User: What surface of the target does this minibinder cover?

Advisor: Its two helices lie across a mostly helical patch near the C-terminal end of an HRDC domain-containing protein from Candidatus Accumulibacter. All structures here are computed, and each outcome comes from comparing predicted interfaces, with nothing measured.

User: These are the starting sequences.

Target: MPDGLKADQGSARRIDYREVLNEADFAVFAELRSLRKTIADAEGVAQYAEFTNEQLANLVRGRVSTLDALGKIEGVGPARLERYAARFLAVLQPALAAG

Binder: MSKSERYELFERIMKEALIEAGAFLLSAIRNGKSEKTIRRYARVFKEFFLQYLEARLKAEENQ

This is the structural model for those sequences.
């Protein structure tokens, strides 16, 4: 029996990220989701075409605050880096570096 | 992608990130945000500037 509910279906929409992220990390994750929505609305693209919920959670969990680290996230290639990375890093760096 | 092409991509992206960080910093100063907030944004700007310089130098030196 798999212990991870999120691994069972590959459906990021059914994962409760409050259960897999601590309170501070969930706040950063929520900020990233808000940015994703803002970009999606402004550019007319689907939010998952930018970054999936799982990718956003992995950015926070992995303490991703540099471009090199962002480029190592599974499913994030040069096109997404060029189009979106700067804006997401501008949110990630201050949120994760705050101490 | 080649090492050189990767660093050129990184240079372009970090230049954009630096511009964004600068806009946040400028806005914080103009809107009278706290010293703590302004220093936090300035730290981000510095970090992005250093990443930009690293990418630019590596793209030029093809290391």
């Amino acid at each position: 029996m798999p212990d991870g509910l999120k691994a069972d279906q590959g459906s990021a929409r059914r994962i409760d990220y409050r259960e897999v992220l601590n309170e501070a990390d969930f706040a950063v994750f929520a900020e990233l989701r808000s940015l994703r929505k803002t970009i999606a609305d402004a550019e007319g693209v689907a939010q998952y075409a930018e970054f999936t919920n799982e990718q956003l959670a992995n950015l926070v969990r992995g303490r991703v605050s540099t471009l090199d680290a962002l480029g190592k996230i599974e499913g994030v290639g040069p096109a997404r880096l060029e189009r979106y990375a700067a804006r997401f890093l501008a949110v990630l760096q201050p949120a994760l570096a705050a101490g | 992608m080649s090492k050189s092409e990767r660093y050129e991509l990184f240079e372009r992206i970090m230049k954009e990130a630096l511009i964004e960080a600068g806009a946040f910093l400028l806005s914080a100063i103009r809107n009278g945000k706290s010293e703590k907030t302004i220093r936090r944004y300035a730290r981000v700007f510095k970090e992005f500037f250093l990443q930009y310089l690293e990418a630019r130098l590596k793209a030029e030196e093809n290391q």

Every substitution is in the binder and is compared with the baseline, the best design so far. What does M14->L do?

Advisor: M14, in the first helix, rests against target L67. The variant ranks far lower and cannot be placed reliably on the target. Leucine is also hydrophobic, but its shorter, branched shape may not fit where flexible methionine does.

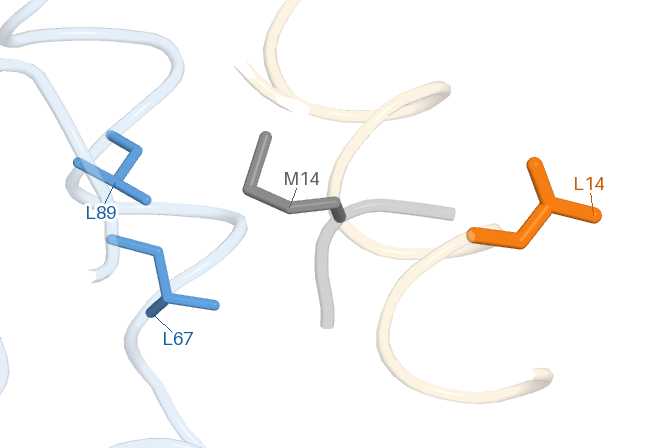
M14->L overlaid on the baseline pose near target L67 and L89, with the old side chain gray, the new one orange and target residues blue. In every panel, a dashed line is a polar contact in that particular model; the text goes by what most predictions agree on, which may be fewer bonds.

User: And its neighbor, with I13->T?

Advisor: I13 nestles among target L67, L81, E82 and A86. Threonine ranks lower, leaving the binding mode uncertain. A smaller side chain with a hydroxyl probably fills this largely nonpolar site poorly.

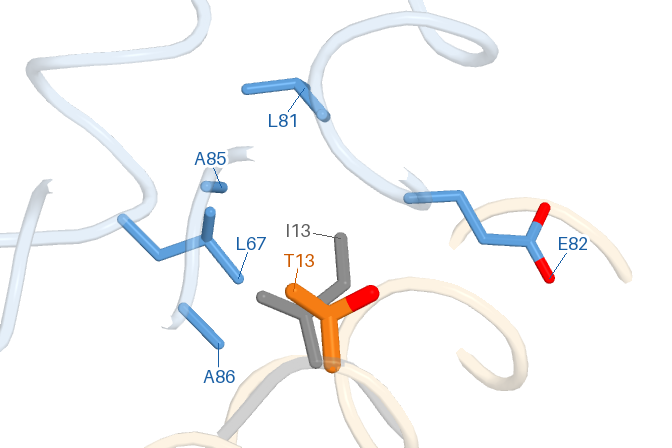
I13->T overlaid on the baseline pose, with target L67, L81, E82 and A86.

User: What about F48->I in the second helix?

Advisor: F48 lies against target L89, A90 and Q93. This variant ranks lower, with no dependable pose. Isoleucine branches close to the backbone and may sit awkwardly where the flat ring fits.

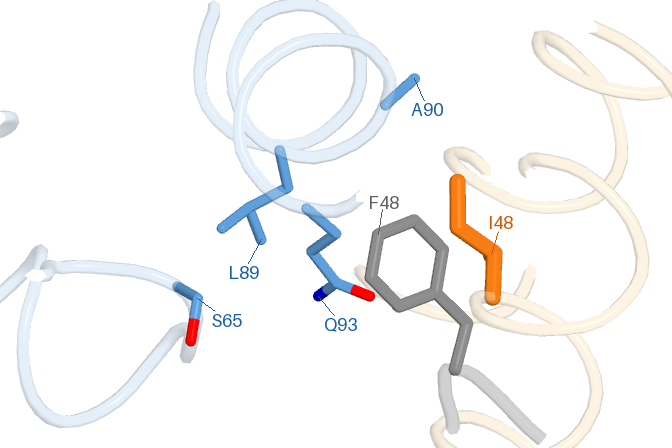
F48->I beside target L89, A90 and Q93.

User: How does R40->K compare?

Advisor: R40, also in the second helix, only grazes target P94 and A98. Lysine ranks higher and joins the baseline. K40 settles against P94, while elsewhere binder R6 gains a salt bridge to target D68. The slimmer side chain may fit beside the proline more easily while keeping the positive charge.

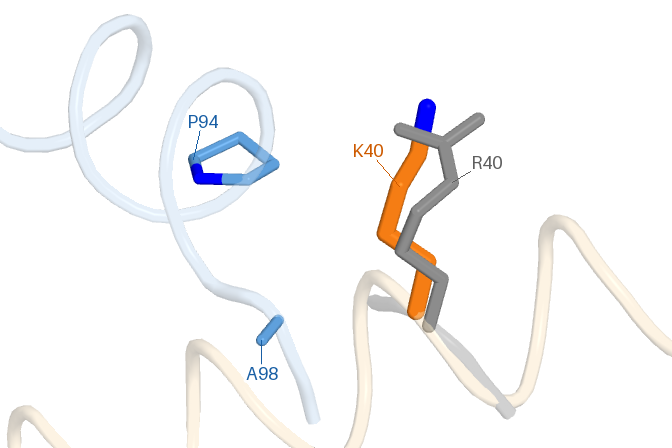
R40->K near target P94 and A98.

User: What happens with L9->M?

Advisor: L9, in the first helix, touches target P78 and E82. The variant ranks higher, so M9 is carried forward with K40. Methionine touches only P78, suggesting that an unbranched chain adapting to the proline ring matters more than the contact with E82.

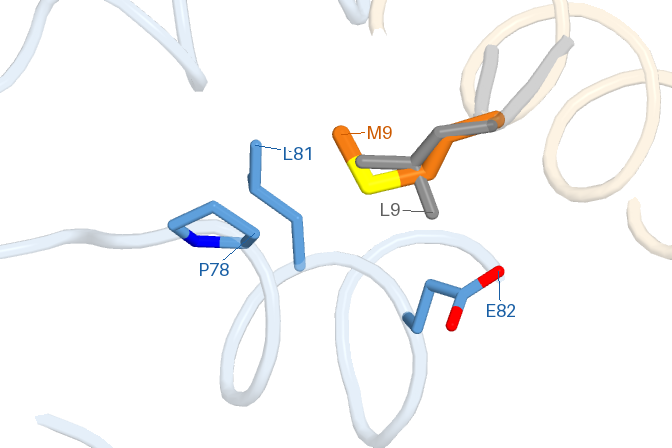
L9->M with target P78, L81 and E82.

User: And E20->L?

Advisor: E20, further along the first helix, just brushes target R87. Leucine ranks far lower, and the prediction settles on no clear arrangement. So light a contact hardly explains this, though glutamate's negative charge may complement the arginine.

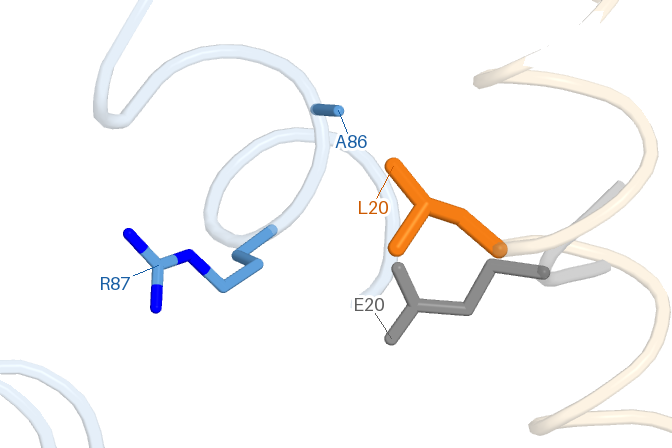
E20->L overlaid on the baseline pose near target A86 and R87.

User: What does M9->V give?

Advisor: M9 leans on target P78. With valine the design ranks far lower and lacks a trustworthy pose. Valine is shorter than both leucine and methionine, so it may not reach the proline, and it is less favorable in a helix.

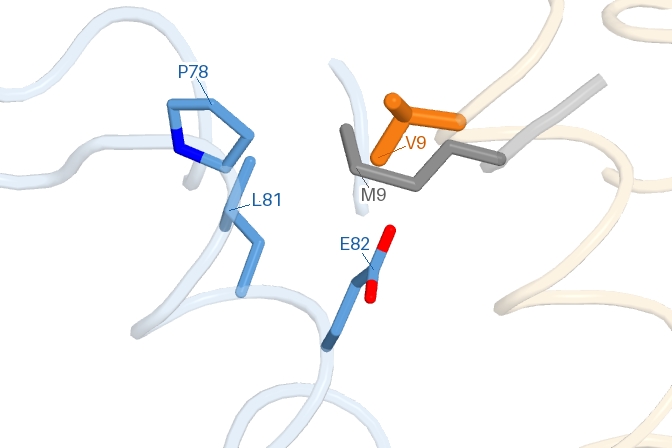
M9->V near target P78, L81 and E82.

User: How about I13->K?

Advisor: In this baseline, I13 contacts target L67, L81, E82, A85 and A86. The variant ranks far lower, its placement unresolved. Lysine could in principle pair with E82, but burying a charge beside the leucines probably costs more. Like threonine, it points to a need for nonpolar bulk.

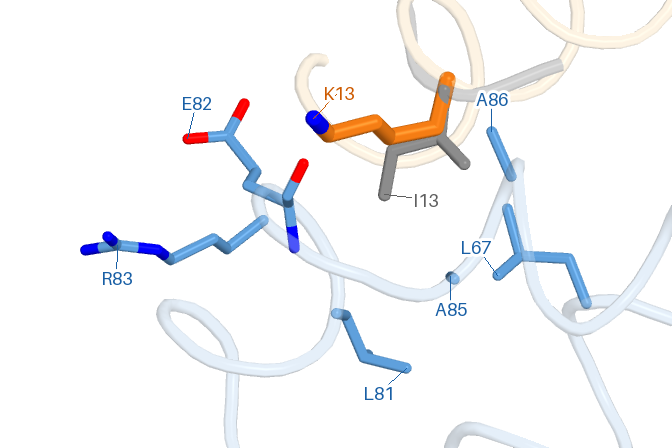
I13->K overlaid on the baseline pose amid target L67, L81, E82, A85 and A86.

User: And Q51->E?

Advisor: Q51, in the second helix, touches target T66 and hydrogen bonds to the backbone of L67. The ranking is essentially unchanged, and Q51 stays. Glutamate keeps both interactions and also rests on L67, while binder E47 loses contact with target Q93. Either side chain can accept a hydrogen bond from a backbone NH, which may explain the tie.

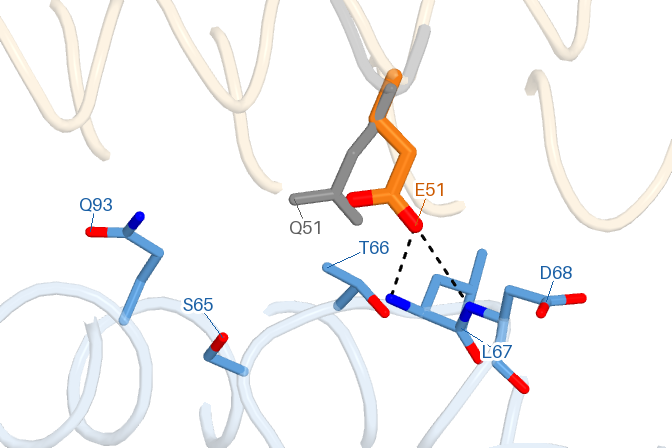
Q51->E beside target T66, L67 and D68.

User: What comes of R12->A?

Advisor: R12, in the first helix, forms a salt bridge with target E82. Alanine ranks far lower, and no reliable complex emerges. A methyl group cannot replace that charge pair, which likely helps position the helix.

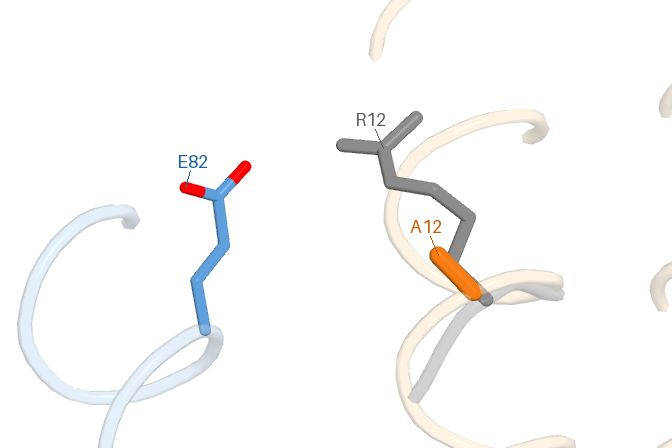
R12->A with target E82.

User: What about M1->V at the N-terminus?

Advisor: M1 sits in a loop and reaches target P78. The substitution ranks lower. V1 makes no consistent contact with the target, presumably because it is too short to span the gap.

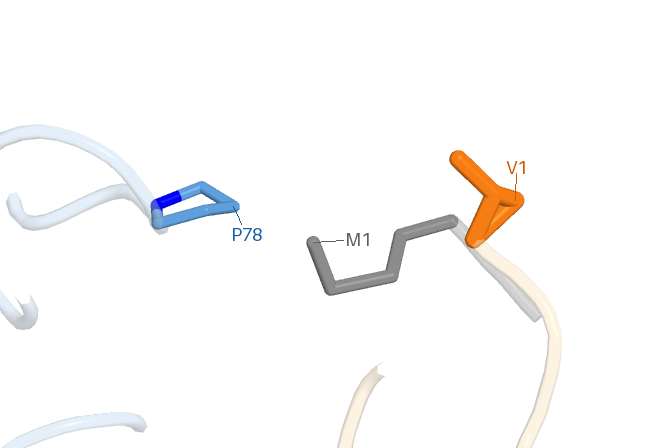
M1->V near target P78.

User: And V44->A?

Advisor: V44, in the second helix, presses against target Q93 and P94. This variant ranks far higher, and A44 enters the baseline alongside M9 and K40. Alanine touches only Q93, while binder F24 gains contact with target A90. Removing bulk may let the binder settle closer, and alanine also favors a helix.

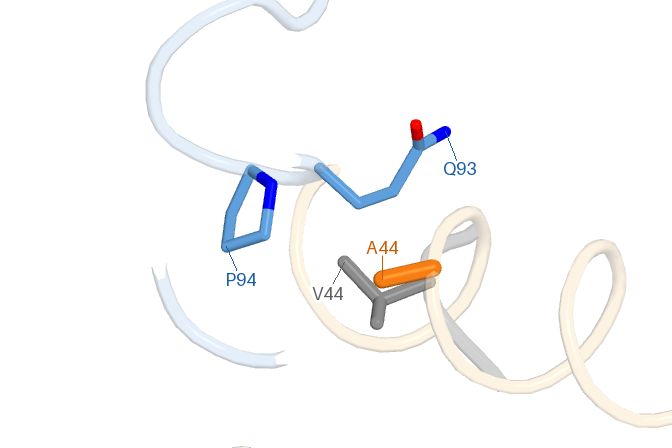
V44->A beside target Q93 and P94.

User: How does E20->L fare on this baseline?

Advisor: E20 now lies firmly against target R87 and A90. Leucine again ranks far lower, with no convincing pose. The same result on both baselines supports a role for glutamate's charge or polarity near R87, although no salt bridge is predicted.

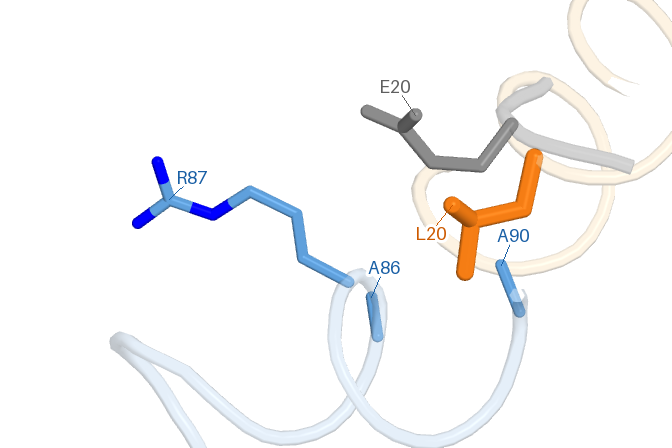
E20->L overlaid on the baseline pose near target A86, R87 and A90.

User: What does E16->A do?

Advisor: E16, in the first helix, now only skims target E82 and A86. The variant ranks about level with the baseline, which keeps E16. Alanine still grazes A86, and the rest of the glutamate side chain seems to contribute little.

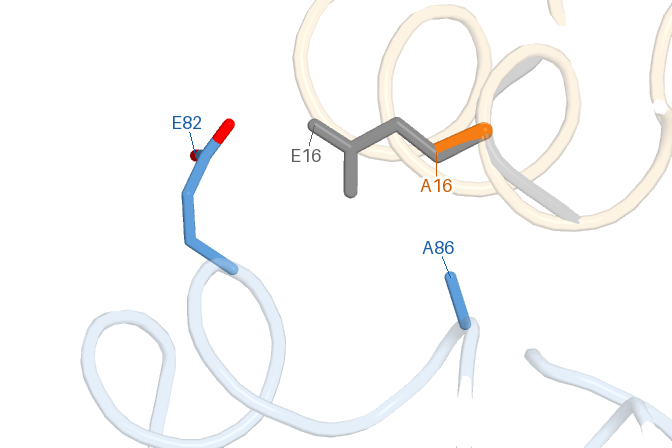
E16->A with target E82 and A86.

User: And K40->F?

Advisor: K40 rests on target P94. Phenylalanine ranks far lower. Its ring lies against target A98 instead, and the positive charge is gone. Since lysine also outranks arginine, a slender chain that fits beside P94 seems to suit this position.

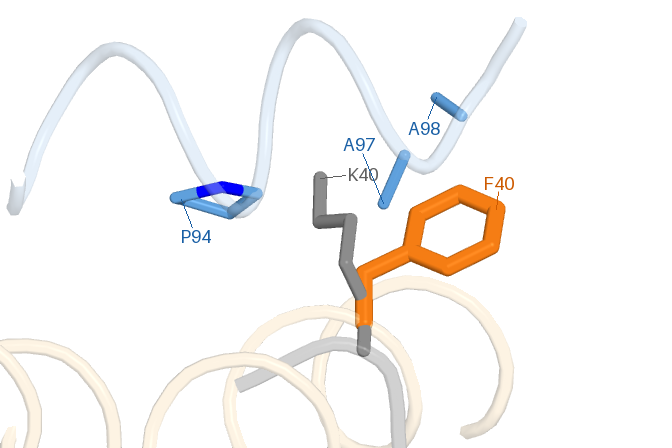
K40->F near target P94, A97 and A98.

User: What about F48->T?

Advisor: F48 still covers target L89, A90 and Q93. The ranking hardly moves, and F48 is retained. Threonine merely brushes Q93, and binder Q51 loses its hydrogen bond to the target L67 backbone, but binder F24 gains contact with target V91, perhaps compensating. The ring therefore looks dispensable here. Threonine branches like isoleucine, so branching alone cannot explain the earlier F48->I result, which comes from a different baseline.

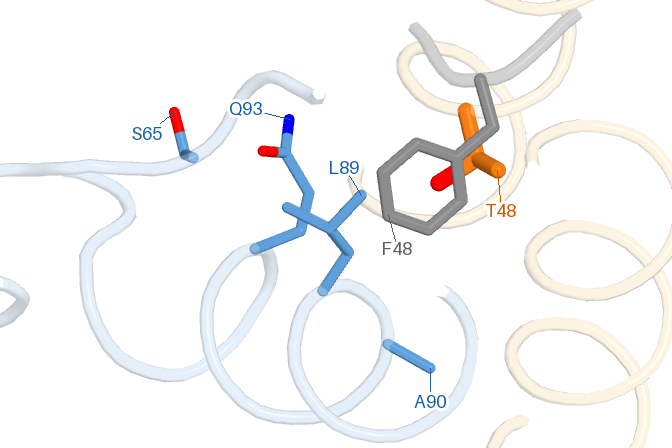
F48->T beside target L89, A90 and Q93.

User: How does R6->N turn out?

Advisor: In this baseline R6, early in the first helix, makes only a glancing contact with target G71. Asparagine ranks lower. N6 has no lasting contact with the target, and binder M1 loses its hold on target P78. Arginine's length or charge may help steady this end of the binder.

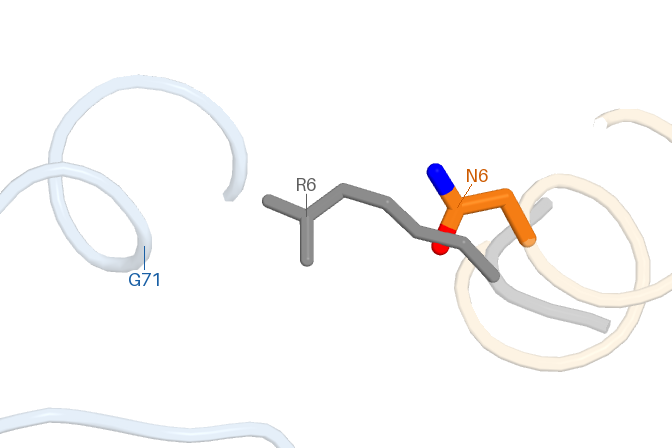
R6->N near target G71.

User: And A17->F?

Advisor: A17, in the first helix, sits against target A86. The variant ranks far lower and has no well-defined pose. Alanine facing alanine implies a narrow gap, which probably cannot hold an aromatic ring.

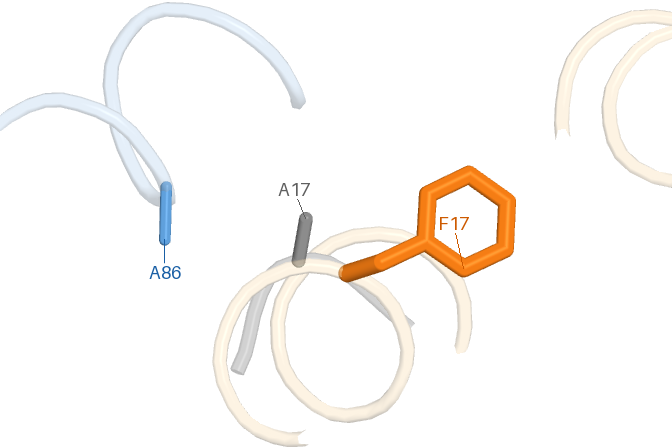
A17->F overlaid on the baseline pose at target A86.

User: What about A17->V?

Advisor: This replaces the same methyl group facing target A86. Valine also ranks far lower, again without a reliable placement. Even modest added bulk appears too much where the helices meet.

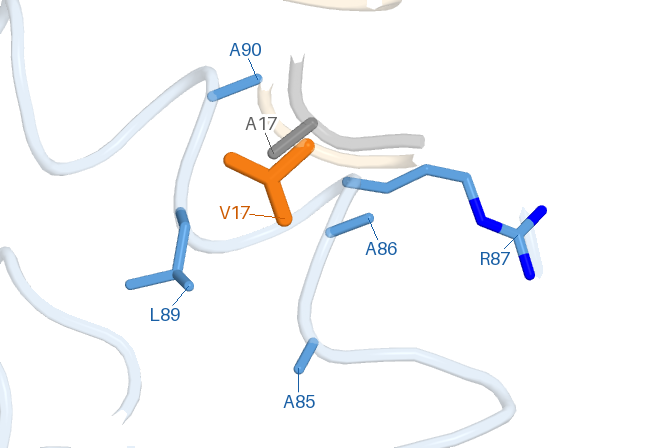
A17->V overlaid on the baseline pose, with target A85, A86, L89 and A90.

User: Which design is best overall?

Advisor: The one combining R40->K, L9->M and V44->A. It ranks far higher than the start and has a confidently predicted interface, though whether it really binds is unknown.

Final binder: MSKSERYEMFERIMKEALIEAGAFLLSAIRNGKSEKTIRKYARAFKEFFLQYLEARLKAEENQ

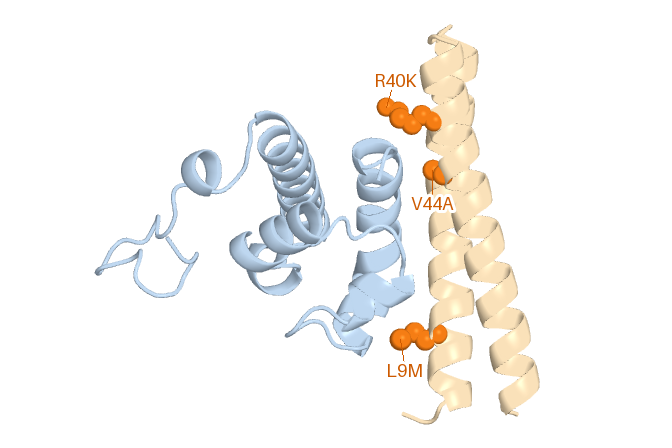
The final complex, with the target pale blue, the binder pale orange and the side chains that differ from the start as orange spheres.

User: What does this target want from a binder?

Advisor: The predictions favor a closely fitted first helix, with nonpolar I13 among target L67, L81 and A86, flexible M14 against L67, and tiny A17 opposite A86. Long methionines at binder positions 1 and 9 suit target P78. Around this core, they favor R12 paired with target E82, E20 near target R87, and arginine at binder position 6.

On the second helix, they favor small A44 by target Q93 and slender K40 against target P94. Binder position 51 accepts glutamine or glutamate at the target L67 backbone. Position 16 tolerates alanine, and position 48 tolerates threonine on the later baseline, although isoleucine ranks lower on the starting one.

In the binder, the predictions argue against polar residues at 13, leucine at 14, added bulk at 17, valine at 1 or 9, an aromatic ring at 40, and removing the charge at 6, 12 or 20.